Mutational analysis of a minibinder against a VapC family toxin

The starting design was a 69-residue, three-helix minibinder directed at a bacterial VapC family toxin of a type II toxin-antitoxin system.

Target sequence: MGMNIVLDTNAVLYFLAGRLVDPLPLADYYISVITEIELLSYPLLNKDEETEIIAFLNDVTVLDLTKDVKKSAIYFRRHYRLKLPDALIVATAYSLKATLFTNDIKLLNIAELQVQGLVLKVES

Starting binder sequence: DEELEEELEEAADRLVEALRTRDLEEYAEAFREFVEVARRLEERQGGSGRSHRLQYRYFLRRGRELLSQ

The binder sat mainly on its third helix. Leu54 lay among hydrophobic target side chains, Tyr58 and Phe59 rested on the target loop around Pro23, and Arg53 and Arg57 paired with target Asp59. The first helix also touched that loop, at Pro23 and Leu26.

All structures and outcomes here were computed, and no affinity was measured. Each candidate was compared with the parent, the best design at that point. Mutations always refer to the binder.

(1) Arg62→Asp replaced a third-helix residue whose positive charge lay near that of target Lys121. The calculation disfavored the candidate, and the parent was kept. No reliable binding mode emerged, so it was unclear why removing an apparent repulsion did not help.

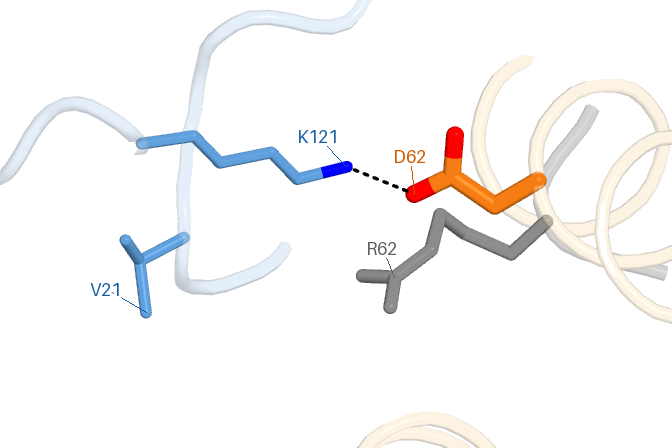
Arg62→Asp near target Val21 and Lys121, with the old side chain in gray, the new one in orange and target residues in blue. In every panel, a dashed line is a polar contact in that particular model; the text goes by what most predictions agree on, which may be fewer bonds.

(2) His52→Arg altered a residue early in the third helix that only grazed target Leu26. The modelled interface improved, and the candidate became the parent. Arginine was equally peripheral, but binder Arg50 now reached target Val60 and its backbone, while some packing on target Leu24, Leu26 and Ala27 was lost. The benefit may have come indirectly, through a shift in seating.

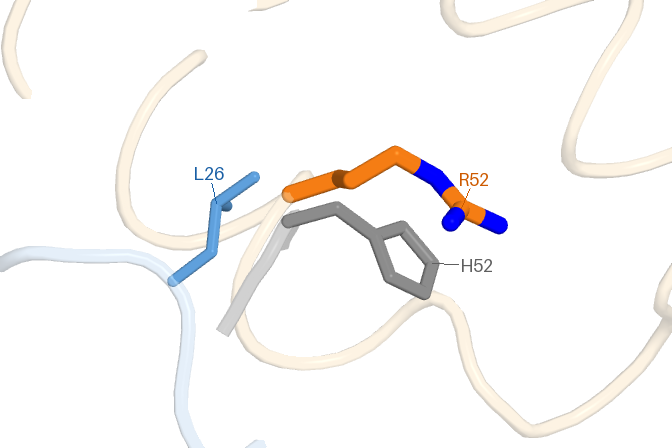
His52→Arg beside target Leu26.

(3) Ser51→Lys changed the loop just before the third helix, where serine touched target Leu26 and Tyr29 and hydrogen-bonded to the Ala27 backbone. The mutation was expected to reduce affinity sharply and was dropped. The binder could not be placed with confidence, perhaps because a long side chain could not reproduce serine's close approach.

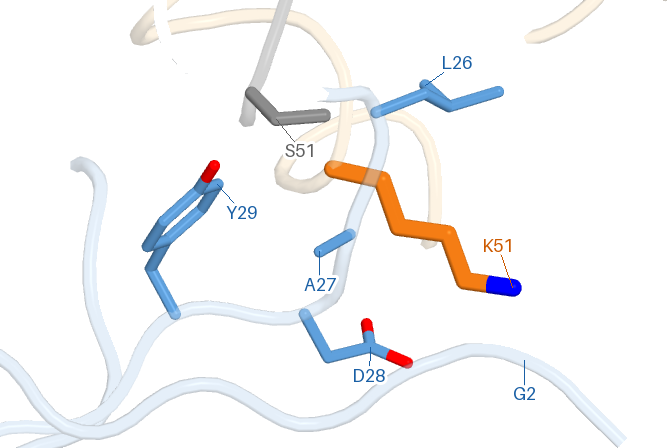
Ser51→Lys with target Leu26, Ala27, Asp28 and Tyr29.

(4) Leu54→Tyr enlarged the residue lying against target Phe15, Tyr29, Phe56 and Asp59. This candidate was far inferior by the score and was discarded. Its placement was uncertain, but a rigid ring with a polar tip plausibly fitted this largely hydrophobic pocket poorly.

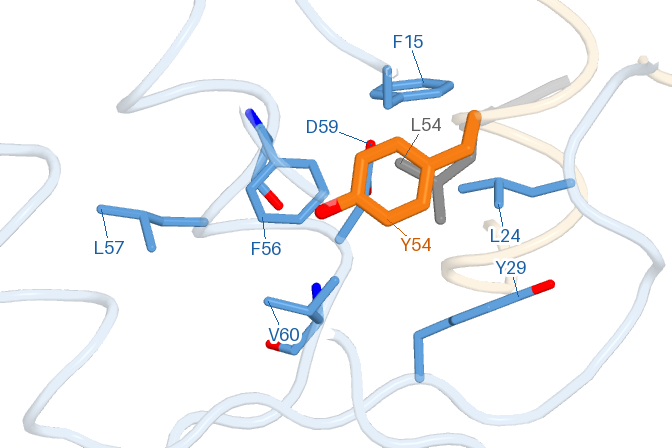
Leu54→Tyr laid onto the parent's pose, among target Phe15, Tyr29, Phe56 and Val60.

(5) Arg57→Lys + Tyr58→His changed neighbors in the third helix. Arg57 formed a salt bridge with target Asp59, while Tyr58 covered target Leu20, Asp22 and Pro23 and hydrogen-bonded to the backbone of Leu20 and Val21. The pair was predicted to destabilize the complex greatly and was rejected. No dependable arrangement was found. Both replacements shortened the reach to polar partners, but their effects could not be separated.

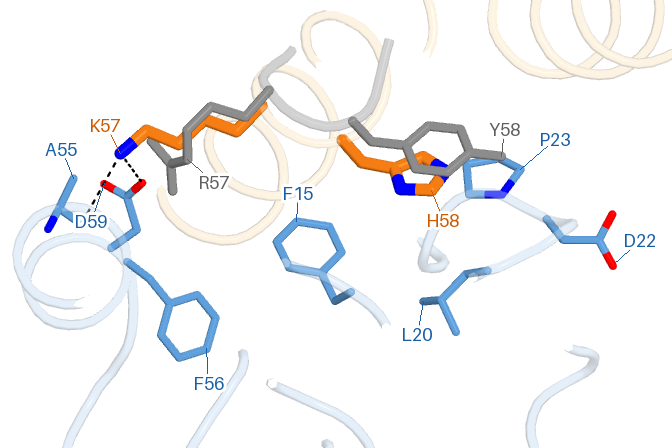
Arg57→Lys + Tyr58→His with target Leu20, Asp22, Pro23 and Asp59.

(6) Arg50→Lys + Gln55→Met involved a loop arginine that lay against target Asp59 and Val60 and hydrogen-bonded to Thr61 and the Val60 backbone, and a helical glutamine that touched target Leu26 and bonded to the Leu24 backbone. The calculation favored the pair, and both were carried forward. Lys50 retained only the Asp59 contact, and Met55 rested on target Pro23 and Leu26. Nonpolar packing may have outweighed the lost hydrogen bonds, although neither mutation was tested alone.

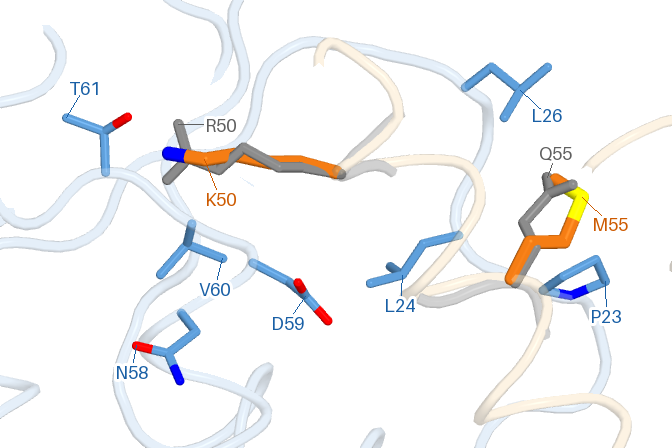
Arg50→Lys + Gln55→Met with target Pro23, Leu24, Leu26, Asp59 and Val60.

(7) Arg62→Glu removed an arginine that now hydrogen-bonded to the backbone of target Leu20 and Val21 but still pressed against the like-charged Lys121. It was expected to enhance affinity and entered the parent. Glu62 formed a salt bridge with Lys121, which probably turned repulsion into attraction. Aspartate may have been too short to do the same, though it had been tested in an earlier parent.

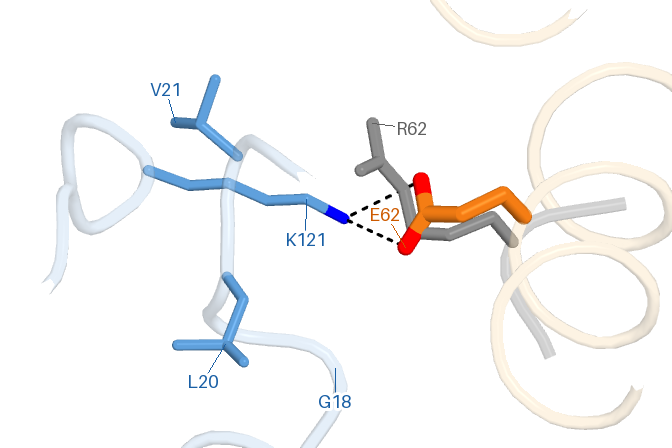
Arg62→Glu with target Leu20, Val21 and Lys121.

(8) Ser51→Lys was tested in the updated parent, where serine still touched target Leu26 and Tyr29 and bonded to the Ala27 backbone. The modelled interface deteriorated severely, and serine was retained. Lysine lay against target Ala27 and Asp28, without the hydrogen bond or the Leu26 and Tyr29 contacts. This supported the idea that the position needed a small, closely seated residue.

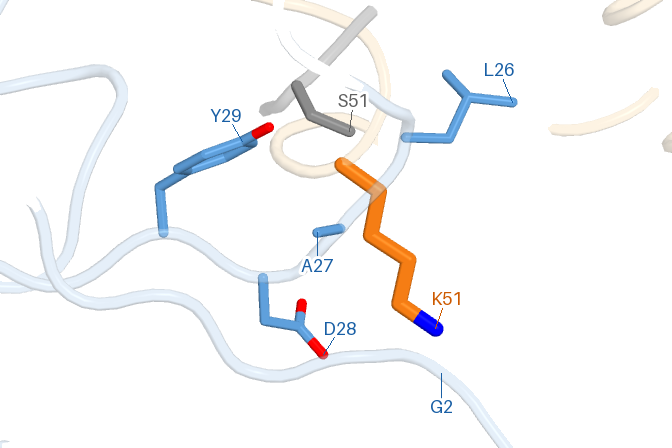
Ser51→Lys beside target Leu26, Ala27, Asp28 and Tyr29.

(9) Asp1→Leu + Ser51→Lys combined that loop mutation with one at the amino terminus, which had no persistent target contact. The candidate was far inferior by the score and was set aside. Leu1 stayed clear of the target, Lys51 again lay against target Ala27 and Asp28, and Met55 lost target Pro23. Lys51 alone was probably enough to explain the result.

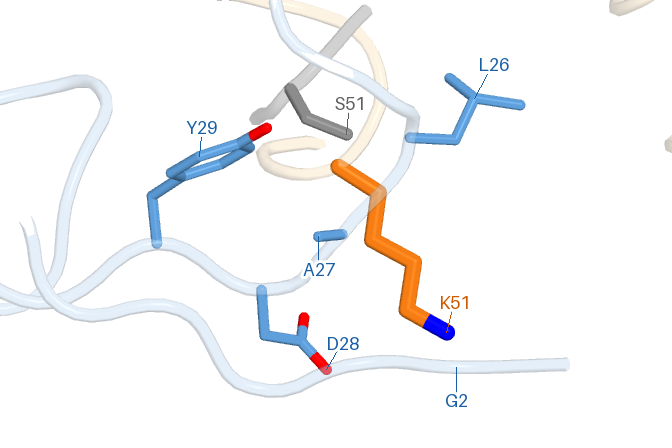
The Ser51→Lys mutation of this candidate, with target Leu26, Ala27, Asp28 and Tyr29.

(10) Ser51→Lys + Arg57→Ala removed the same serine along with an arginine that touched target Ala55 and paired with Asp59. The calculation strongly disfavored the combination, leaving the parent unchanged. No credible pose remained. Alanine could not form the salt bridge, but any cost of that was confounded with the effect of Lys51.

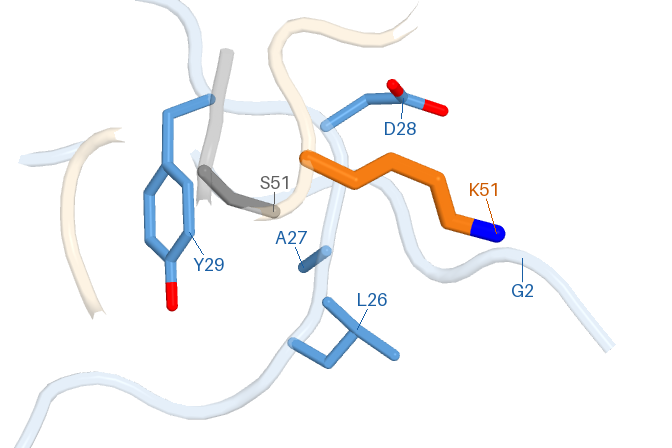
The Ser51→Lys half of the pair, with target Leu26, Ala27, Asp28 and Tyr29.

(11) Val16→Ile added a methylene group to a first-helix residue resting on target Pro23. Predicted affinity was essentially unchanged, and valine stayed. Isoleucine made the same contact, suggesting that either branched side chain sufficed. Binder Arg61 lost its links to target Glu52 and the Leu16 backbone without an evident net cost.

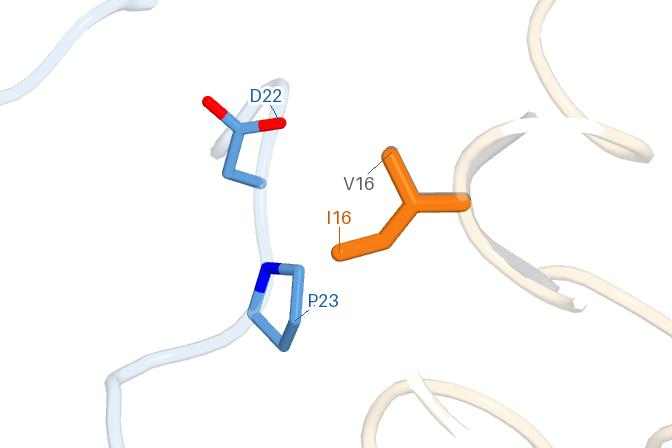
Val16→Ile with target Asp22 and Pro23.

(12) Leu8→Ile exchanged isomers in the first helix, where leucine only brushed target Leu26. The calculation showed no real preference, so the parent stood. Isoleucine made equally marginal contact, which probably left its shape unimportant.

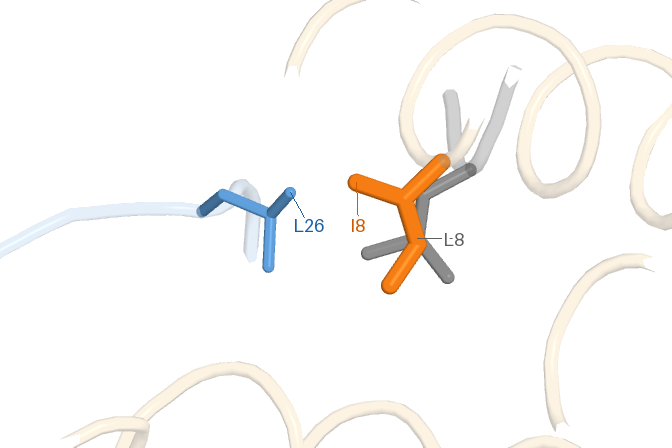
Leu8→Ile near target Leu26.

(13) Arg61→Gln replaced a third-helix arginine that hydrogen-bonded to the backbone of target Leu16 and Ala17, touched Gly18 and paired with Glu52. A large reduction in affinity was expected, and the mutation was rejected. The binder had no well-defined placement. Arginine probably suited the exposed carbonyls at the end of a target helix, as well as the nearby acid, whereas glutamine was shorter and uncharged.

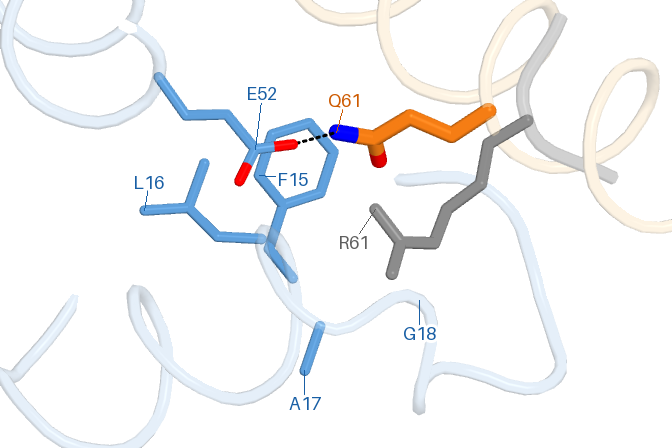
Arg61→Gln with target Leu16, Ala17, Gly18 and Glu52.

(14) Val37→Ala trimmed a second-helix residue that lay away from the target. The candidate was about level by the score and was not adopted. Alanine likewise made no lasting contact, consistent with a position outside the interface.

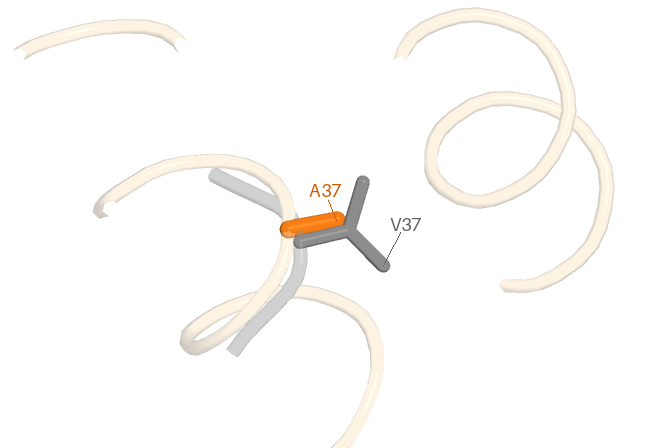
Val37→Ala, with no target residue close enough to be drawn.

(15) Asp1→Leu + Arg52→Ser changed the non-contacting terminus and the arginine that skimmed target Leu26. The pair was predicted to stabilize the complex and became the parent. Neither new residue gained contacts. However, Ser51 now bonded to target Ala27 backbone to backbone, Lys50 bonded to the target Asn58 backbone, and Glu5 regained target Leu26, while Ser51 lost target Tyr29 and Leu54 lost target Asp59. A reseated loop may have been responsible, but neither mutation could be credited individually.

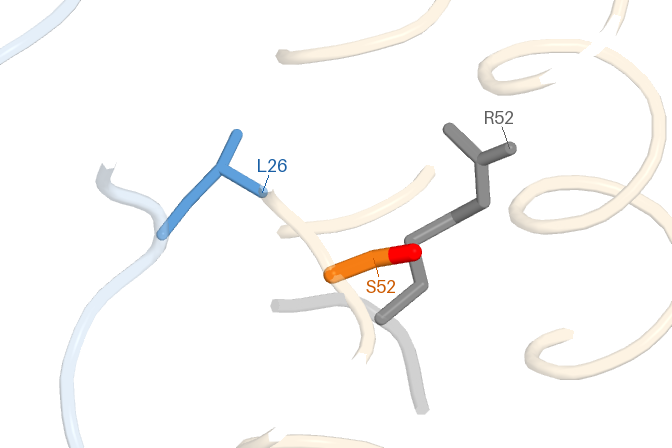
The Arg52→Ser mutation of this candidate, beside target Leu26.

(16) Ser52→Val + Arg61→Val altered the serine at the edge of target Leu26 and the arginine engaging target Leu16, Ala17, Gly18 and Glu52. The modelled interface deteriorated markedly, and neither was kept. Val52 remained marginal, Val61 made no sustained contact, and the loop's newly gained hydrogen bonds disappeared. Given the glutamine result, loss of Arg61 was the likelier cause.

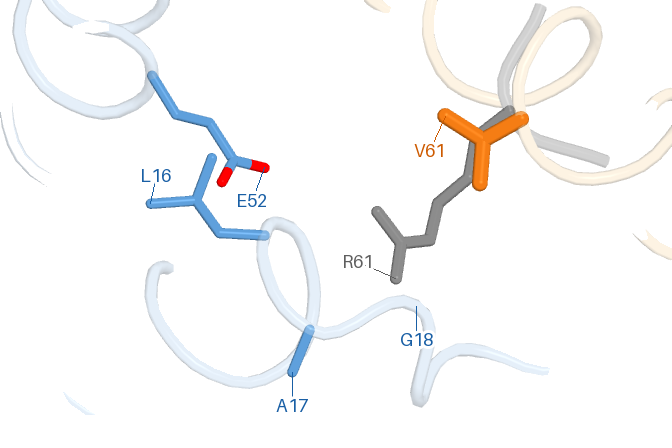
The Arg61→Val mutation of this candidate, with target Leu16, Ala17, Gly18 and Glu52.

(17) Leu54→Glu introduced an acid where leucine nestled among target Phe15, Leu24, Tyr29, Phe56 and Val60. The calculation heavily disfavored it, and leucine remained. No trustworthy pose was obtained. Burying a carboxylate in a hydrophobic pocket, close to target Asp59, would presumably have been costly.

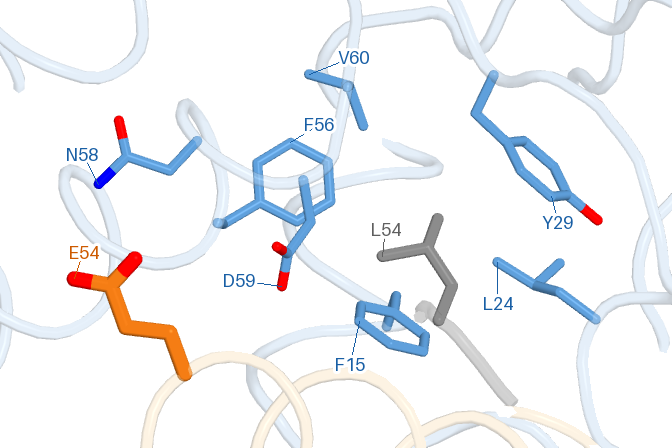
Leu54→Glu laid onto the parent's pose, among target Phe15, Leu24, Tyr29, Phe56 and Asp59.

(18) Leu54→Ala + Tyr58→Glu replaced that pocket leucine and the tyrosine that covered target Asp22 and Pro23 and bonded to the Val21 backbone. The pair was predicted to be strongly destabilizing and was discarded. The binding mode was unresolved. Alanine may have left the pocket unfilled, and glutamate may have repelled Asp22, but their shares were unknown.

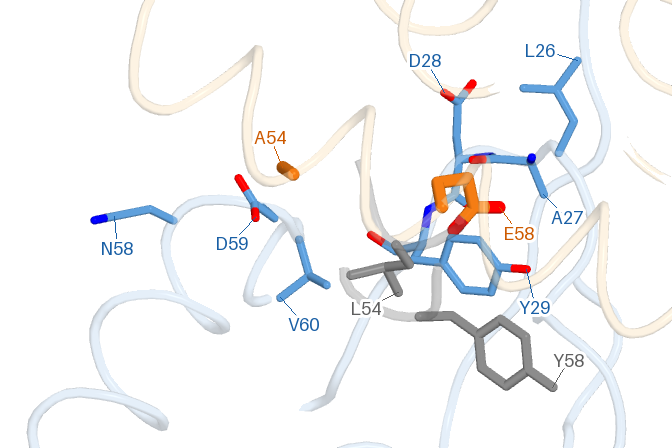
Leu54→Ala + Tyr58→Glu laid onto the parent's pose, with target Leu26, Tyr29, Asp59 and Val60.

(19) Tyr58→Leu removed the ring from target Asp22 and Pro23 and the hydrogen bond to the Val21 backbone. The candidate was far inferior by the score and was not retained. It too lacked a reliable placement. Together with the histidine and glutamate candidates, this suggested a need for tyrosine's combination of a flat face and a far-reaching hydroxyl.

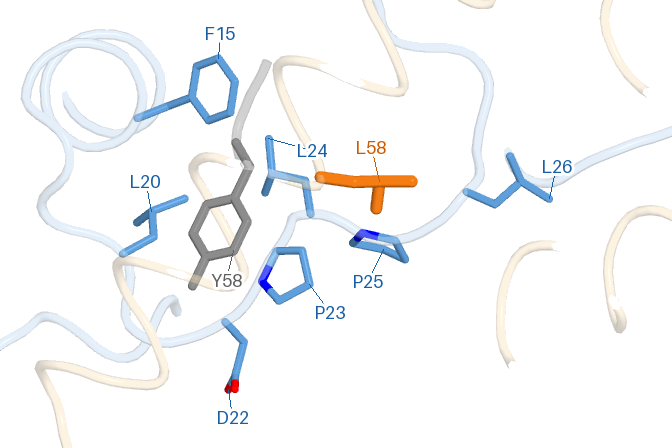
Tyr58→Leu laid onto the parent's pose, with target Leu20, Asp22 and Pro23.

The best design overall was candidate 15, which differed from the start by Asp1→Leu + Arg50→Lys + His52→Ser + Gln55→Met + Arg62→Glu. It was far superior to the starting design by the score, and its interface was predicted with confidence.

Final binder sequence: LEELEEELEEAADRLVEALRTRDLEEYAEAFREFVEVARRLEERQGGSGKSSRLMYRYFLREGRELLSQ

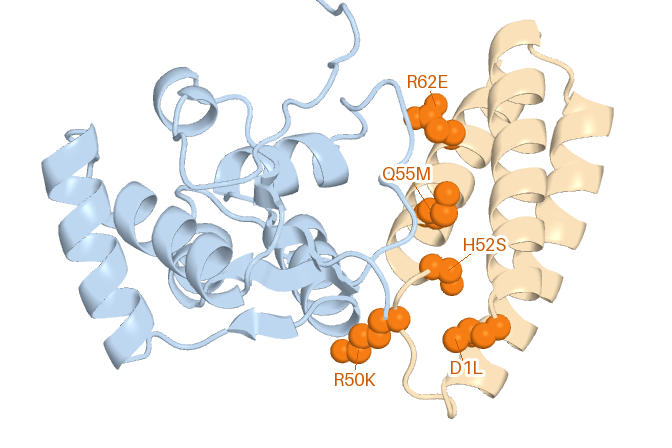
The final complex, with the target in pale blue, the binder in pale orange and side chains that differ from the start as orange spheres.

Against this target, the predictions favored an interface carried by the third helix and the loop before it. They called for leucine at binder position 54, in the pocket around target Phe15, Tyr29 and Phe56, tyrosine at 58 over target Pro23, and arginine at 61 facing target Glu52 and the Leu16 and Ala17 backbone. Serine suited position 51 beside target Ala27, and glutamate suited 62 opposite target Lys121. Methionine at 55 with lysine at 50 was favored as a pair. Arg53 and Arg57 complemented target Asp59, although neither was tested alone, while positions 8, 16 and 37 tolerated modest changes. The calculations argued against lysine at 51, a bulky or charged residue at 54, loss of the tyrosine at 58, a shorter neutral side chain at 61, and aspartate at 62.